The target was a TFIIB-type zinc ribbon-containing protein from Bacillales, possibly a single domain of it: MASIMYAIQCPSCGRSAYVDDYYKTDEKYIFCGVCGYYSTKTIEKYTENSFKYKEEECEGHGMFVLENKDGNCKKVKLSDSLTDEQLEELMESLMEENVNQEKSYLMSFKNGEFTILFGNPPEHFQLSFEEYRKKMIAKYGAPEYGFMVPIER

The starting design was a 64-residue minibinder: GSFVLPVKDEEDERKALEIFDLLRKAHASGKLSKDVIREALKIAKGSKNLQIVLLMAVMYVMRQ

A model of the two together, with the target as the first chain:
Amino acid sequence: MASIMYAIQCPSCGRSAYVDDYYKTDEKYIFCGVCGYYSTKTIEKYTENSFKYKEEECEGHGMFVLENKDGNCKKVKLSDSLTDEQLEELMESLMEENVNQEKSYLMSFKNGEFTILFGNPPEHFQLSFEEYRKKMIAKYGAPEYGFMVPIER
Amino acid sequence: GSFVLPVKDEEDERKALEIFDLLRKAHASGKLSKDVIREALKIAKGSKNLQIVLLMAVMYVMRQ
């Protein structure tokens, strides 16, 4: 199933969210890596000549990001209801030797404001969507369709 | 660098300091382990703010 990928303004924080758009079935996945907002529209049921969709949306409350020395990331949105077991596993991951402590961070988003609780999140997370859009178009060129703002590869 | 503790009241602040002390001592002695994390989780139990503090504390001590 083919999809197109582009950036949009995050409805929760006004920065940049990623969209995975399955335009042939009108399915869509939206996730903001800055504040943790997400929205999904997926097919729940097929009928003879139509689709019935399930829609979910969760406001952004911040992100915890653990980066390994090889560059792989584990990303956990702060609004997740984590069990004690999941927290224990996450803490054990933080104690592993392969963790890049300098690139790991914890950032909250509350009442329209970001607070860096620990670490140094990427500088481009400070860009508004319009600033991000201009930067991405300058770097990768204007897309064939104007709404398809390029994303960082 | 500095950081902000997301605690609501004096009781949470005391528990936050207890968590930091427990983890710092265990790390300094080379004894930071799964059992120590479980003890810290008991202190933070029932408080999402203290669970965030626990995350901050582990990140802090692992950078020392």

The site combined a target helix, bearing hydrophobic L87, M91, L94 and M95 beside acidic E88 and E92, with strand residues including F64, L117 and F118. The binder's second helix lay along the target helix, while its third reached across to the strands. All structures here were computer models, and every effect on binding was predicted from them, not measured.

## Variant 1: L54Y

The interface after L54Y was predicted to be less stable than the starting one. L54, in the binder's third helix, had rested against target M91. The variant could not be placed reliably, so its contacts were unknown, but a rigid, polar-tipped ring may have fitted poorly in leucine's place.

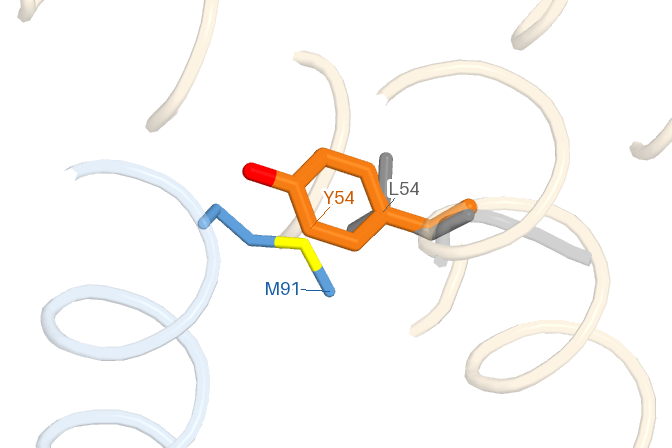
L54Y laid onto the earlier design's pose near target M91, with the old side chain gray, the new one orange and target residues blue. Only one of the repeated predictions is pictured each time, with dashes for its possible hydrogen bonds; some don't hold up in repeat predictions, and the text doesn't count them.

## Variant 2: S33F

Introducing S33F had essentially no effect on predicted binding. Serine in this binder loop only grazed target M95, whereas phenylalanine lay against it. The added hydrophobic contact brought no clear benefit, and the swap was not kept.

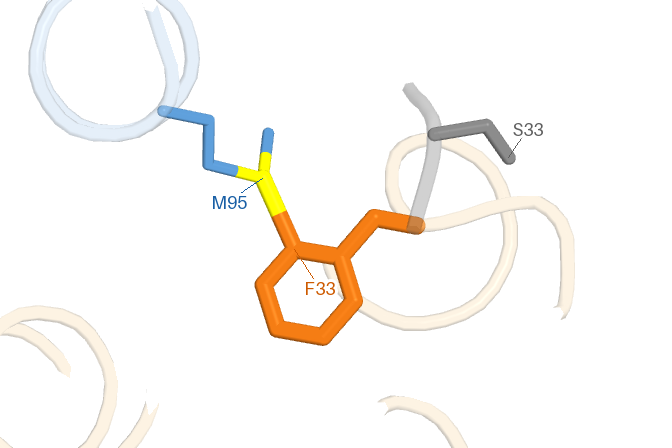
S33F beside target M95.

## Variant 3: I52L and R63M

With I52L and R63M, the complex was expected to form less readily. I52, in the third helix, had brushed target L106 and L117. R63, in the binder's tail, had touched target Q101 and F118 and formed a salt bridge with E102. Methionine could not supply that charge, but with paired swaps and no dependable model, the cause stayed open.

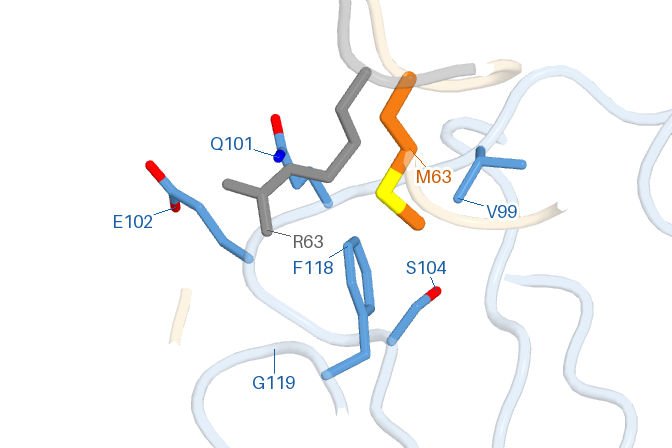
R63M near target Q101, E102 and F118.

## Variant 4: L41K

L41K presumably made the binder inferior to the best design so far, still the starting sequence. L41, in the second helix, had leaned on target L87 and E88. Lysine might have paired with nearby acids, but no trustworthy arrangement emerged. Losing a hydrophobic partner for target L87 perhaps mattered more.

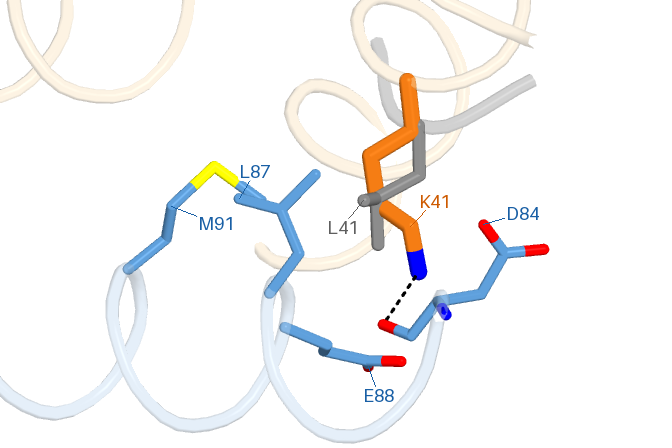
L41K near target D84, L87, E88 and M91.

## Variant 5: L41F and L54F

For the binder carrying L41F and L54F, modelled association was disfavored relative to the best design so far. The leucines had covered target L87, E88 and M91. Both swaps preserved hydrophobicity while adding bulk, so crowding was possible, though the placement was uncertain and neither swap could be blamed alone.

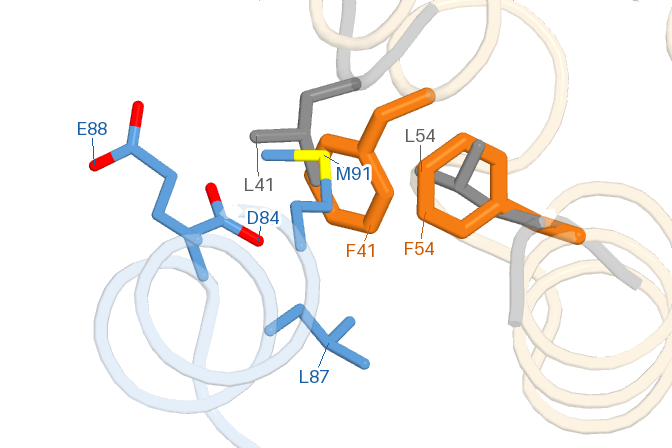
L41F and L54F near target D84, L87, E88 and M91.

## Variant 6: L32R and Y60L

With L32R and Y60L, the predicted verdict was a large impairment. The binder's loop residue L32 had met target M95, and Y60, in the third helix, had met target F118. The variant had no reliable structure. Either a charge beside methionine or the loss of an aromatic pairing could have contributed.

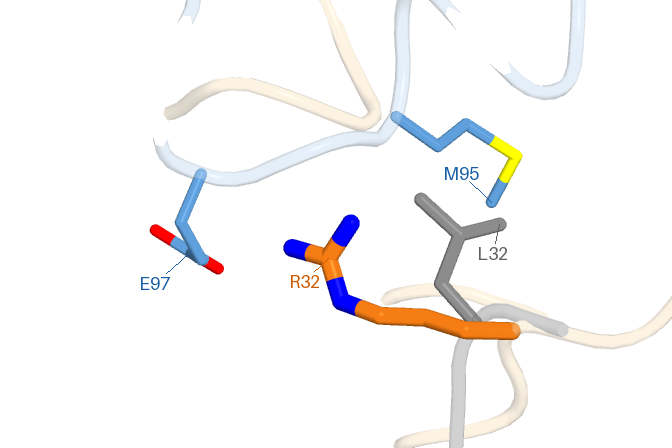
L32R near target M95 and E97.

## Variant 7: L41D

The interface after L41D was computed to be far less stable. Leucine's contacts with target L87 and E88 gave way to an unresolved arrangement. Aspartate offered little hydrophobic surface and would have placed a negative charge near target D84 and E88, which could explain the larger setback than with lysine.

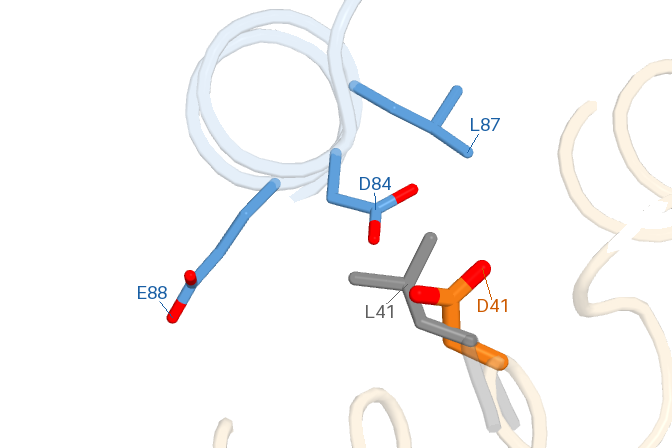
L41D near target D84, L87 and E88.

## Variant 8: L32W

L32W impaired predicted binding. Tryptophan was a much larger partner for target M95 than leucine had been, and the variant could not be positioned with confidence. Hydrophobicity alone apparently did not suffice at this loop position.

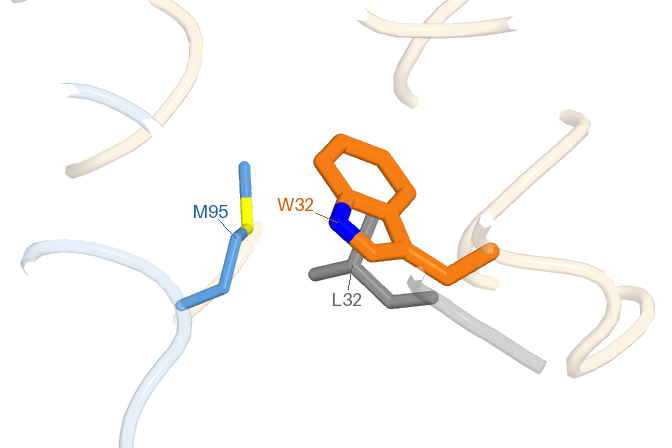
L32W beside target M95.

## Variant 9: L32Y and K34R

After L32Y and K34R, the complex was predicted to form less readily. L32 had touched target M95, while K34, in the second helix, had formed a salt bridge with target E92. Arginine kept the charge, but the new contacts were undetermined. The result echoed L32W without isolating either swap.

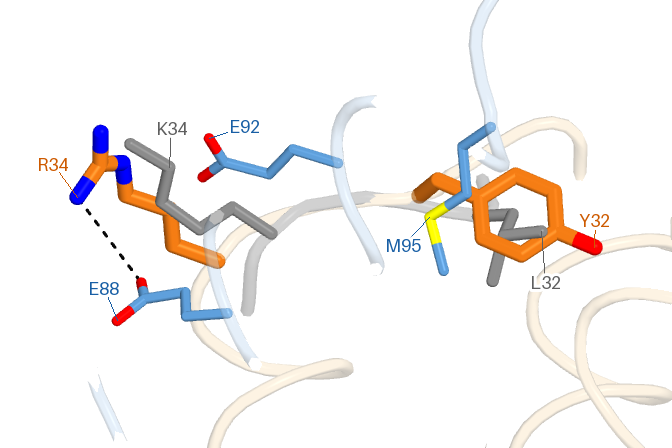
K34R and L32Y near target E88, E92 and M95.

## Variant 10: L41I

L41I made the binder far superior, by prediction, to the best design so far. Isoleucine retained leucine's contacts with target L87 and E88 and also reached D84 and M91. Elsewhere, binder Q51 gained a hydrogen bond to the backbone of target L82. The two side chains have equal size, so branching nearer the backbone probably gave a closer fit. L41I was carried forward.

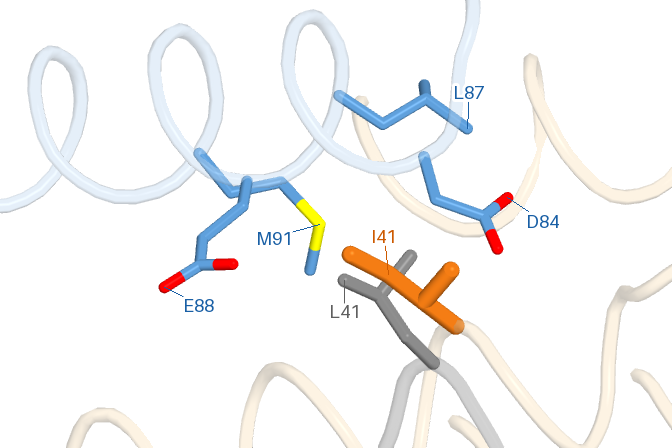
L41I among target D84, L87, E88 and M91.

## Variant 11: I41M

For the binder carrying I41M, predicted association was strongly disfavored relative to the best design so far. Methionine still touched target D84, L87 and E88 but missed M91. Binder L55 picked up M91, while binder I37 lost target E88. A flexible, unbranched chain seemingly filled the space less well, so isoleucine stayed.

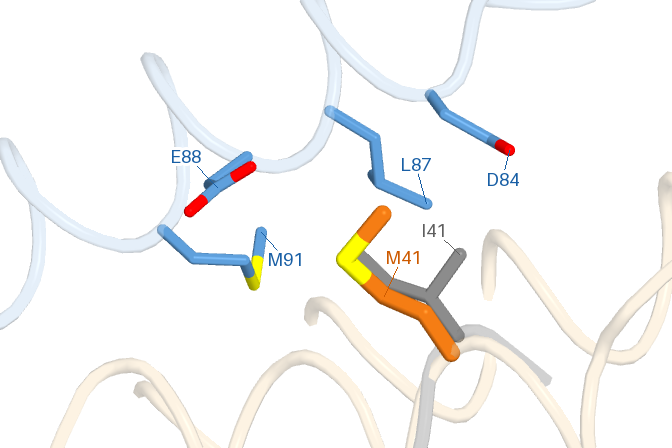
I41M among target D84, L87, E88 and M91.

## Variant 12: M62W and R63F

With M62W and R63F, the computed verdict was improvement. Tryptophan, at the end of the third helix, kept methionine's contact with target M95. In the best design so far, R63 had leaned only on target F118; phenylalanine also reached L94, V99, Q101 and S104, plausibly filling a partly hydrophobic hollow.

Farther away, binder K34 and K45 gained salt bridges with target E88 and D84, respectively, and binder I37 met target E92. Credit could not be divided between the swaps, and both were kept.

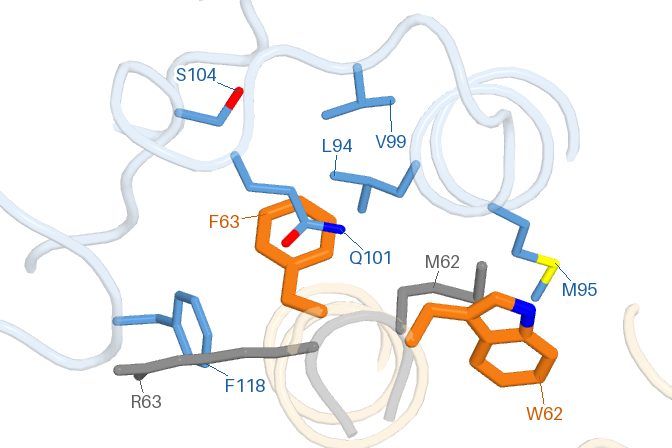
R63F and M62W among target L94, M95, V99, Q101, S104 and F118.

## Variant 13: I41W and Q51Y

The interface after I41W and Q51Y was expected to be much less stable. I41 had nestled against the target helix, and Q51, in the third helix, had touched target L87 and hydrogen-bonded to the L82 backbone. No credible placement was found. Large rings may have crowded this region or disrupted that bond.

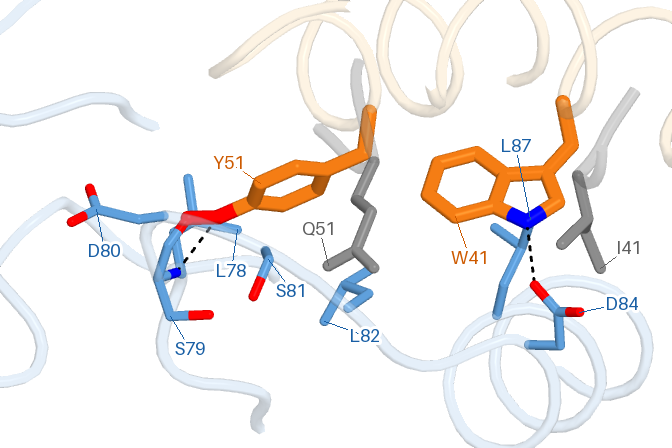
I41W and Q51Y near target L82, D84 and L87.

## Variant 14: W62Y and F63S

Together, W62Y and F63S greatly impaired modelled binding. Tyrosine still met target M95, but serine only skimmed target Q101 and F118, leaving L94, V99 and S104 behind. Binder K34 also lost its salt bridge to target E88, and binder L54 and M59 lost target L87 and Y105, respectively. Emptying the hollow was a likely cause, although tyrosine could have contributed.

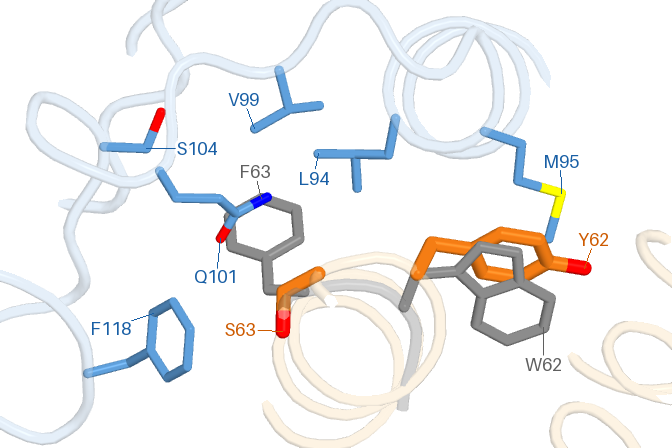
F63S and W62Y near target L94, M95, V99, Q101, S104 and F118.

## Variant 15: N49D

With N49D, the complex was predicted to form more readily. Asparagine, at the start of the third helix, had made no lasting target contact. Aspartate, similar in shape but negatively charged, formed a salt bridge with target K110, which probably explained the gain. The swap joined the best design so far.

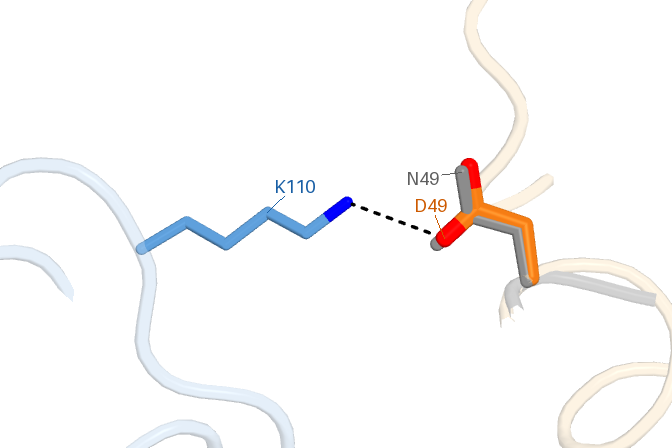
N49D beside target K110.

## Variant 16: I41L and M59R

I41L with M59R presumably made the binder far inferior to the best design so far. Leucine kept target D84 and L87 but lost E88 and M91. M59, in the third helix, had sat among target F64, L94, S104, Y105 and F118; arginine retained only F118. Binder F63 gained target M95, but binder I37, R38 and L54 lost contacts with the target helix.

A charge probably suited this largely hydrophobic pocket poorly, though undoing L41I may also have been costly. Neither swap was kept.

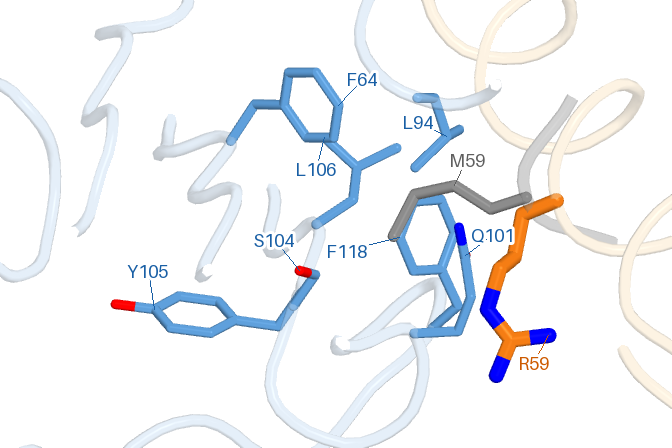
M59R near target F64, L94, S104, Y105 and F118.

## The final design

The best design overall carried L41I, N49D, M62W and R63F: GSFVLPVKDEEDERKALEIFDLLRKAHASGKLSKDVIREAIKIAKGSKDLQIVLLMAVMYVWFQ

Its modelled interface was confidently placed, and it was predicted to bind far better than the starting design.

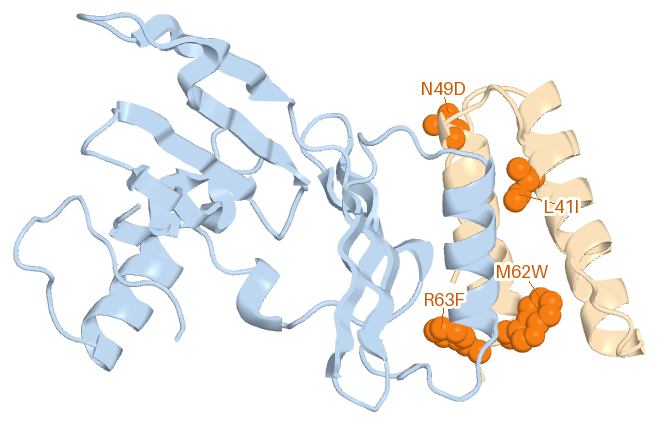
The whole final complex, with the target pale blue, the binder pale orange and side chains that differ from the start as orange spheres.

## What the target wanted

The predictions favored a closely fitted hydrophobic core. Along the target helix, that meant isoleucine at binder position 41 against L87 and M91, supported by binder I37, L54 and V58, with binder L32 against M95. Toward the target strands, binder L55 and M59 covered F64 and L94, and binder Y60 met F118. The aromatic binder pair W62 and F63 was favored jointly, covering target M95 and the hollow between L94 and F118.

Around that core, the models favored complementary charges: binder K34, R38 and K45 facing target E88, E92 and D84, and binder D49 facing target K110.

The predictions argued against charge or methionine at binder position 41, and against large rings at 32 and 54. Rings at 41 or 51, arginine at 59 and serine at 63 also looked unfavorable, though these were tried only alongside other swaps.